Scientist: The target is the sugar-specific transcriptional regulator TrmB from Desulfallaceae, or possibly one domain of it: MGGVRKYKEDYIPVSGKPNRSQKSSAKEAILKLLALKKHTETDIAEHFGLPGQLVNELIKDMEKTGRVSREKGTSYIILNNDVFWY

The starting design is a 93-residue minibinder: DREELERVARRFRASGNPDLQALGEAAEEFLRTGRTEPALDALERFFAKLKARRPNLPFPLEELRAAKGLPPEKAREVVSDNFFDVADAAFPQ

Computed backbone of the complex, before any changes:
Amino acid sequence: MGGVRKYKEDYIPVSGKPNRSQKSSAKEAILKLLALKKHTETDIAEHFGLPGQLVNELIKDMEKTGRVSREKGTSYIILNNDVFWY
Amino acid sequence: DREELERVARRFRASGNPDLQALGEAAEEFLRTGRTEPALDALERFFAKLKARRPNLPFPLEELRAAKGLPPEKAREVVSDNFFDVADAAFPQ
């Protein structure tokens, strides 16, 4: 019964270009999902009902700040937990 | 948005982390003066410390350096986006 779910609280409403607050909330939701296990960008998009292009943008943003990494040789995204953030 | 960047700057200043506090000071100065070069320098110094710890991660040092050659409107966007990206990483919801 635990694990990742596609309930209303997991759905992230985006009907156009998201603003900064919406992107920030989506990043946090994605990080919580990745804390459970690694996922591909396609998995993330399907889980939250987000466009693939937006997920790619958000992953790139988080990669640039060291929050996530791309697993070498696969399409999986993994959570980084060893970057100093206060 | 100016109002949101003011909130971010306050959070940086209140964080208890000297590196984030330095970014808070830089964000406040950026809001006051509109000058991009000192803000880009502060962001570069911040990310250089992260890069020294994790040299294989794609921290945006080259983007920050290149932003000094951009039109003013684009340079301001790079500054704001990077302050917000750091705030997202440092202060998760």
């Amino acid at each position: 019964m635990g694990g990742v779910r596609k309930y209303k609280e997991d759905y992230i409403p985006v009907s156009g270009k998201p603003n900064r607050s919406q992107k920030s909330s989506a990043k946090e939701a994605i990080l919580k999902l990745l804390a459970l296990k690694k996922h591909t960008e396609t998995d993330i998009a399907e889980h939250f009902g987000l466009p693939g292009q937006l997920v790619n943008e958000l992953i790139k943003d988080m990669e640039k700040t060291g929050r996530v990494s791309r697993e070498k040789g696969t399409s999986y995204i993994i959570l980084n937990n060893d970057v100093f953030w206060y | 948005d100016r109002e949101e960047l003011e909130r971010v700057a306050r959070r940086f200043r209140a964080s208890g982390n000297p590196d984030l506090q330095a970014l808070g000071e830089a964000a406040e100065e950026f809001l006051r003066t509109g000058r991009t070069e000192p803000a880009l320098d502060a962001l570069e110094r911040f990310f250089a410390k992260l890069k020294a710890r994790r040299p294989n991660l794609p921290f945006p040092l080259e983007e920050l350096r290149a932003a000094k050659g951009l039109p003013p409107e684009k340079a301001r966007e790079v500054v704001s986006d990077n302050f917000f990206d750091v705030a997202d990483a440092a202060f998760p919801q």

Where does it sit?

Colleague: Against the target's helical residues R20, S24, K27, E28 and D61 to T65, and its loop residues G66, R67 and D82 to Y86. All structures and outcomes here are computed, with no experimental check.

Scientist: What does A89->L do?

Colleague: A89, in binder helix 5, rests against target R67 and W85. Leucine is predicted to be strongly deleterious, leaving no reliable binding pose. The space probably fits only a small side chain.

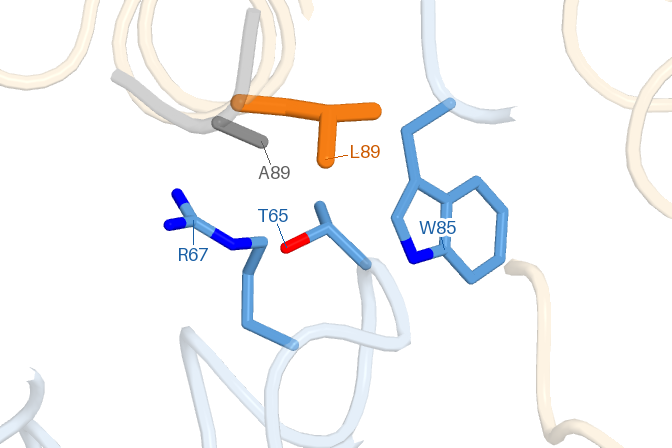
A89->L beside target T65, R67 and W85, with the old side chain gray, the new one orange and target residues blue. In every panel, a dashed line is a polar contact in that particular model; the discussion ignores those that don't recur across predictions.

Scientist: And F59->L + F84->R + P92->D?

Colleague: Binder F59 contacts target T65, binder F84 contacts target R20, and P92 grazes target E28 and R67. This design ranks far worse, with no dependable pose. Arginine beside R20 could be repulsive, but the substitutions aren't separated.

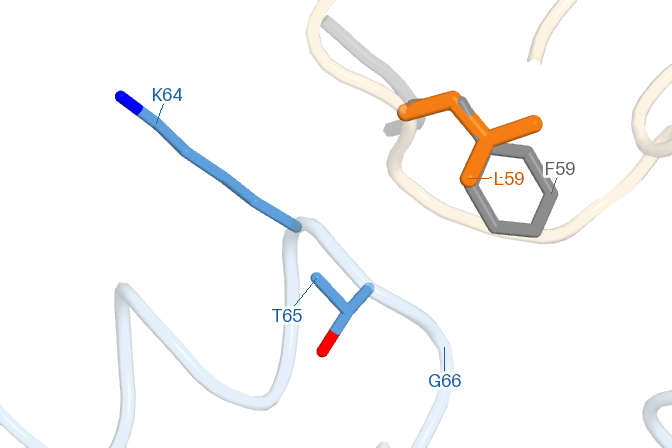
F59->L, overlaid on the earlier pose, near target K64, T65 and G66.

Scientist: What about R53->V?

Colleague: R53, in helix 3, only brushes target F84. The change is predicted to be neutral. Valine lies against that ring, apparently without net benefit.

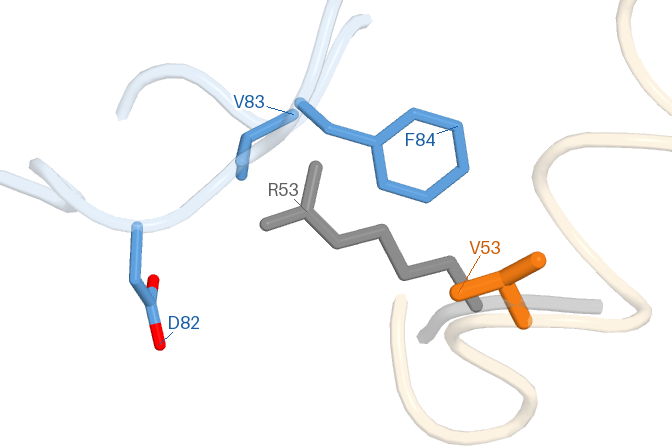
R53->V near target D82, V83 and F84.

Scientist: How does N17->M + L50->V + F84->Q + D88->K fare?

Colleague: N17 skims target Y86, L50 contacts target W85, and binder F84 meets target R20. D88 forms salt bridges with target R20 and K27 and hydrogen bonds with S24 and, through backbone, R67. The design comes out far behind in the prediction and cannot be placed confidently. Reversing D88's charge between basic residues is a plausible, unisolated cause.

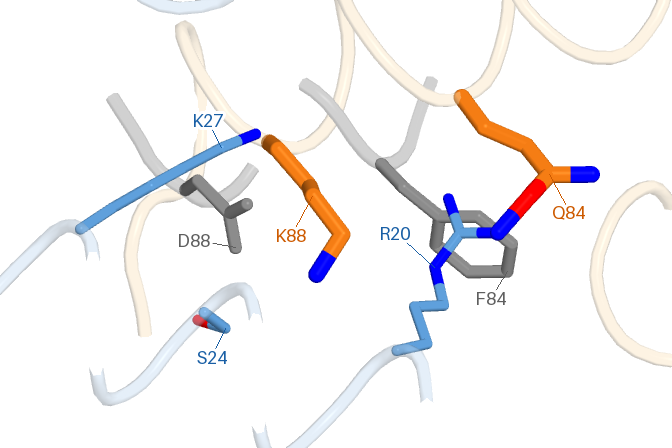
D88->K and F84->Q near target R20, S24 and K27.

Scientist: Take E4->I + F46->Y + R54->P.

Colleague: E4 pairs with target R20, F46 leans on target W85, and R54 pairs with target D82. Together they are predicted to weaken binding greatly, and no convincing pose emerges. Losing salt bridges, adding a hydroxyl beside W85 or constraining the loop with proline could each contribute.

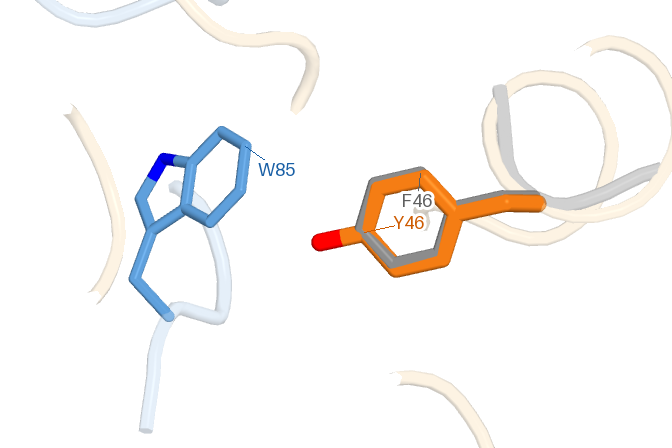
F46->Y, overlaid on the earlier pose, beside target W85.

Scientist: What about R54->Y alone?

Colleague: This replaces the loop arginine that pairs with target D82. It ranks better and becomes the parent sequence. Tyrosine hydrogen bonds to D82's backbone and covers target V83, while binder D85, D88 and A89 gain contacts. A ring with a polar tip seems to suit this loop better than a charge.

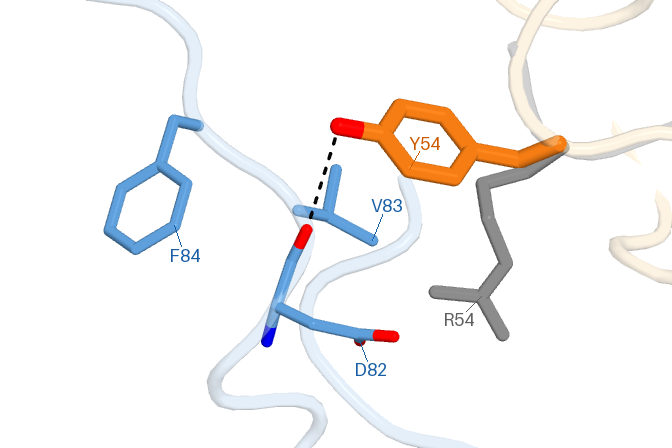
R54->Y near target D82, V83 and F84.

Scientist: And Y54->F + F59->Y + D85->L?

Colleague: Y54 holds those new contacts, and F59 lies on target T65 and G66. D85 pairs with target K27 but sits against the like-charged D61. This design ranks worse. F54 keeps V83 without the hydrogen bond, Y59 only grazes target K64, and L85 contacts D61, K64 and T65 but loses K27. The missing polar bonds may outweigh the added packing.

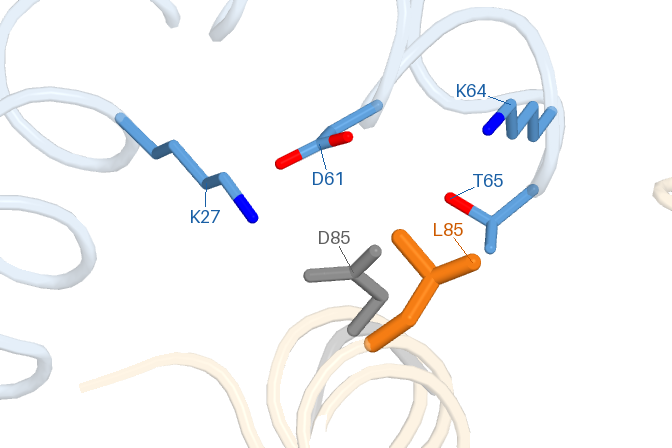
D85->L among target K27, D61, K64 and T65.

Scientist: What happens with E3->R + F47->Y + D85->N?

Colleague: E3 has no lasting target contact, F47 rests on target T65, and D85 lies between target K27 and D61. The design comes out far ahead in the prediction and is the new parent sequence. R3 makes no stable contact, and Y47 brushes target K64, T65 and W85. N85 hydrogen bonds to K27 and still touches D61. Removing repulsion while keeping a polar bond is a likely explanation, though no design isolates it.

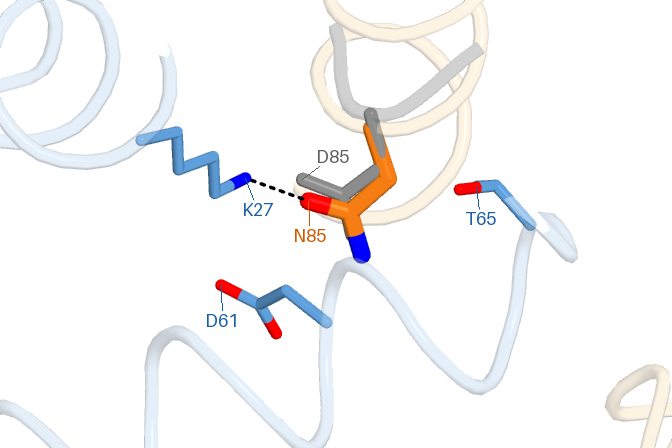
D85->N near target K27, D61 and T65.

Scientist: And K51->V + P58->S + F59->G + P60->G?

Colleague: K51 has no regular partner, while P58, F59 and P60 in helix 4 contact target E63, T65 and K64, respectively. The combination is predicted to be beneficial and is carried forward. V51 stays out of contact, and the other new residues only skim the target. N85 gains a hydrogen bond to target D61's backbone, and the backbone bond with target R67 passes from A89 to D88. Trimming helix 4 may let helix 5 settle differently.

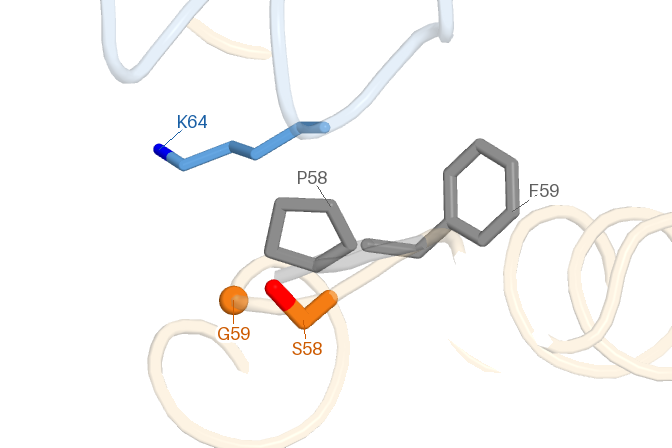
F59->G and P58->S near target K64, with the old binder overlaid on the new pose.

Scientist: What does Q93->Y do?

Colleague: The terminal Q93 lightly touches target E28. Tyrosine ranks worse. It finds no consistent partner, and so small a contact change doesn't explain the result.

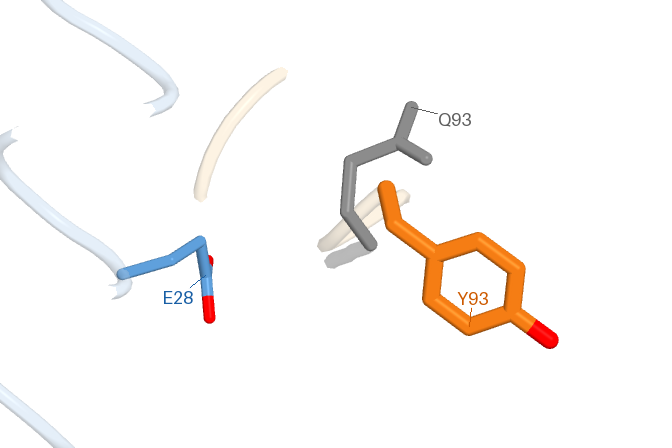
Q93->Y near target E28.

Scientist: What about L20->F?

Colleague: L20, in helix 2, just reaches target W85. The design ranks about level, so leucine stays. Phenylalanine packs against W85 and L57 gains target V83, but A90 loses W85, perhaps an even trade.

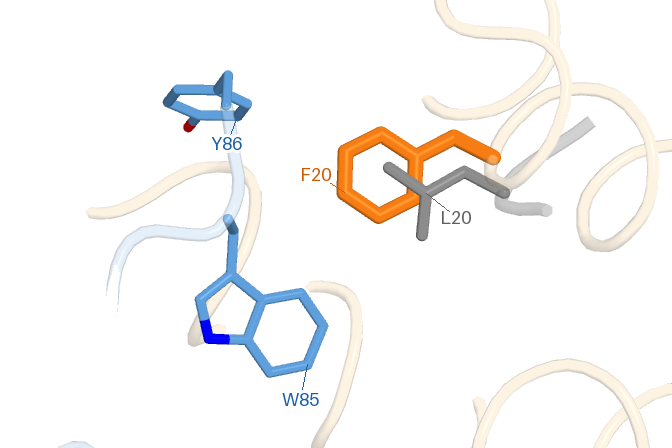
L20->F near target W85 and Y86.

Scientist: And L20->A?

Colleague: That shortens the same leucine at the edge of target W85. It is predicted to weaken binding. Alanine no longer reaches the target, suggesting that some bulk is needed here, for the interface or the binder's own fold.

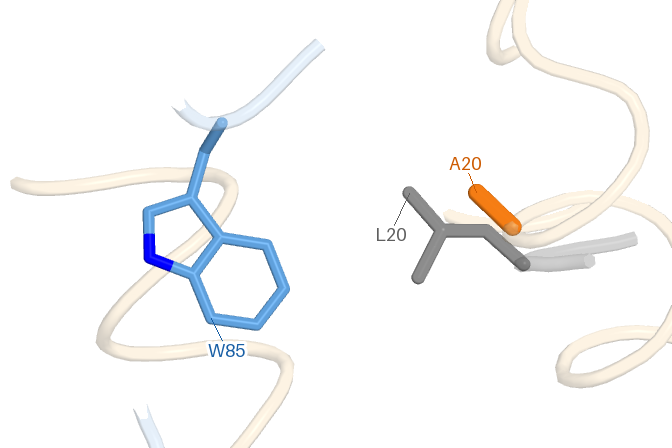
L20->A near target W85.

Scientist: How does V86->I do?

Colleague: V86, in helix 5, sits against target W85. Isoleucine is predicted to strengthen binding and joins the parent sequence. It keeps that contact, while R53 gains a hydrogen bond to target F84's backbone, Y54 meets that residue's ring, and L57 reaches target V83. The extra carbon may improve how the whole loop is seated.

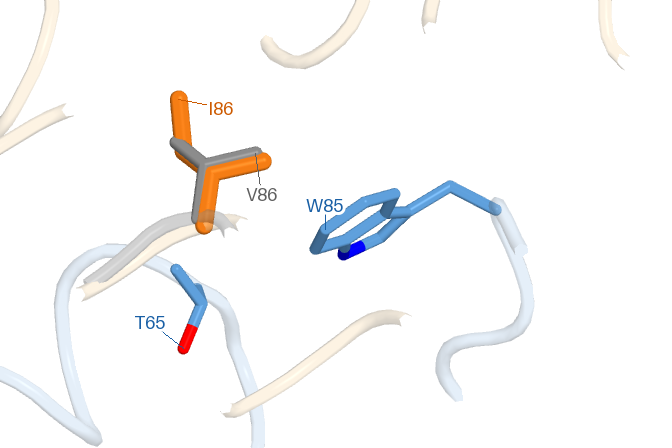
V86->I near target T65 and W85.

Scientist: What about Y47->N + L57->M + F84->M?

Colleague: Y47 grazes target K64, L57 contacts target G66 and V83, and binder F84 rests on target R20. The design comes out behind in the prediction. N47 loses contact, M84 keeps R20, M57 additionally reaches target K64 and T65, and G59 bonds to K64's backbone. However, R53 and Y54 let go of target F84, which may cost more than is gained.

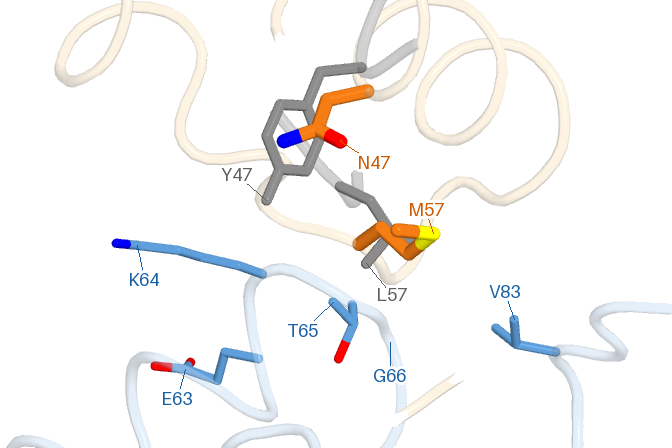
L57->M and Y47->N near target E63 to G66 and V83.

Scientist: And L57->S + G60->Y + A90->M?

Colleague: L57 spans target G66 and V83, G60 skims target K64, and A90 touches target W85. This design ranks far worse. S57 loses both partners, Y60 hydrogen bonds to target E63 and lies against K64, and M90 keeps W85. Other contacts form around K64 and T65, but I86 loses W85, and the bonds from R53 to target F84 and D88 to target R67 disappear. The binder seems to shift toward that helix at the loops' expense.

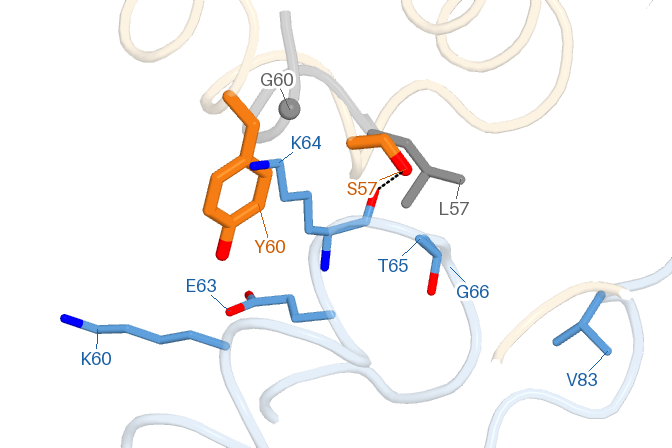
L57->S and G60->Y near target K60, E63 to G66 and V83.

Scientist: What does I86->Y do?

Colleague: Binder I86 lies against target W85. Tyrosine is predicted to be neutral and isn't kept. It retains W85, and Y47 and Q93 gain contacts with target K64 and E28, respectively, but Y54 loses target F84 and A89 loses target R67. These changes may cancel.

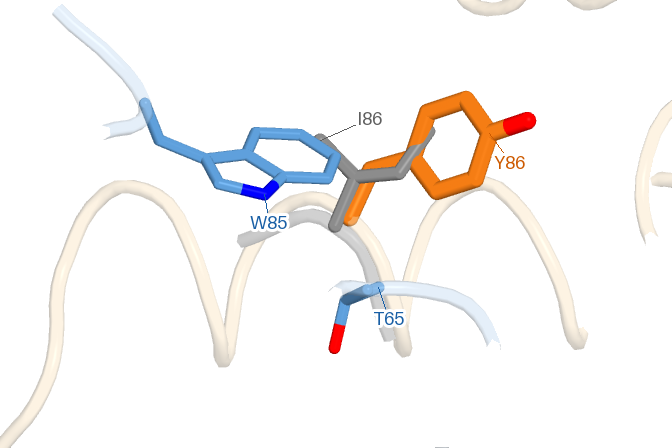
I86->Y near target T65 and W85.

Scientist: Which design is best overall?

Colleague: The one carrying E3->R + F47->Y + K51->V + R54->Y + P58->S + F59->G + P60->G + D85->N + V86->I. It ranks far better than the start, with a confidently predicted interface.

Its sequence is: DRRELERVARRFRASGNPDLQALGEAAEEFLRTGRTEPALDALERFYAKLVARYPNLSGGLEELRAAKGLPPEKAREVVSDNFFNIADAAFPQ

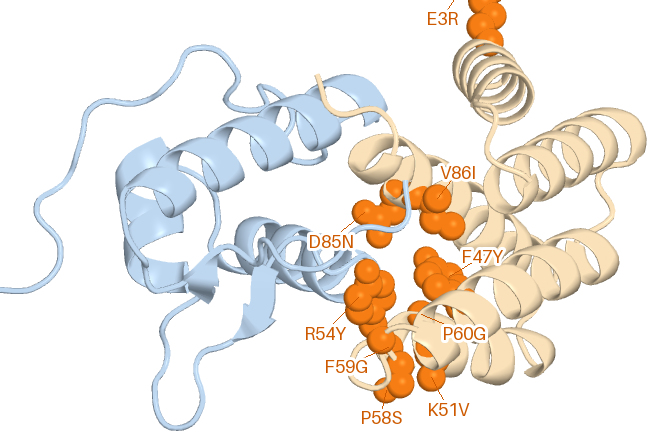
The final complex, with the target pale blue, the binder pale orange and side chains that differ from the start as orange spheres.

Scientist: So what does this target want from a binder?

Colleague: The predictions favor a nonpolar cradle for target W85, built from binder F46, L50, I86, A89 and A90. Position 89 does better small, 86 with isoleucine or tyrosine, and nearby 20 with leucine or phenylalanine. Target V83 and F84 suit tyrosine at 54, offering both a ring and a hydrogen bond, supported by binder R53 and L57.

On the polar side, the best design keeps acidic E4 and D88 facing target R20, with binder F84 alongside and D88 also engaging target S24 and K27. Between target K27 and D61, neutral asparagine at 85 appears favored, as do small residues at 58 to 60, though both arrive in combinations.

The predictions argue against leucine at 89, alanine at 20 and tyrosine at 93. More tentatively, they disfavor positive charge at 84 or 88, and gaining contacts around target K64 at the cost of the grip on target V83 to W85.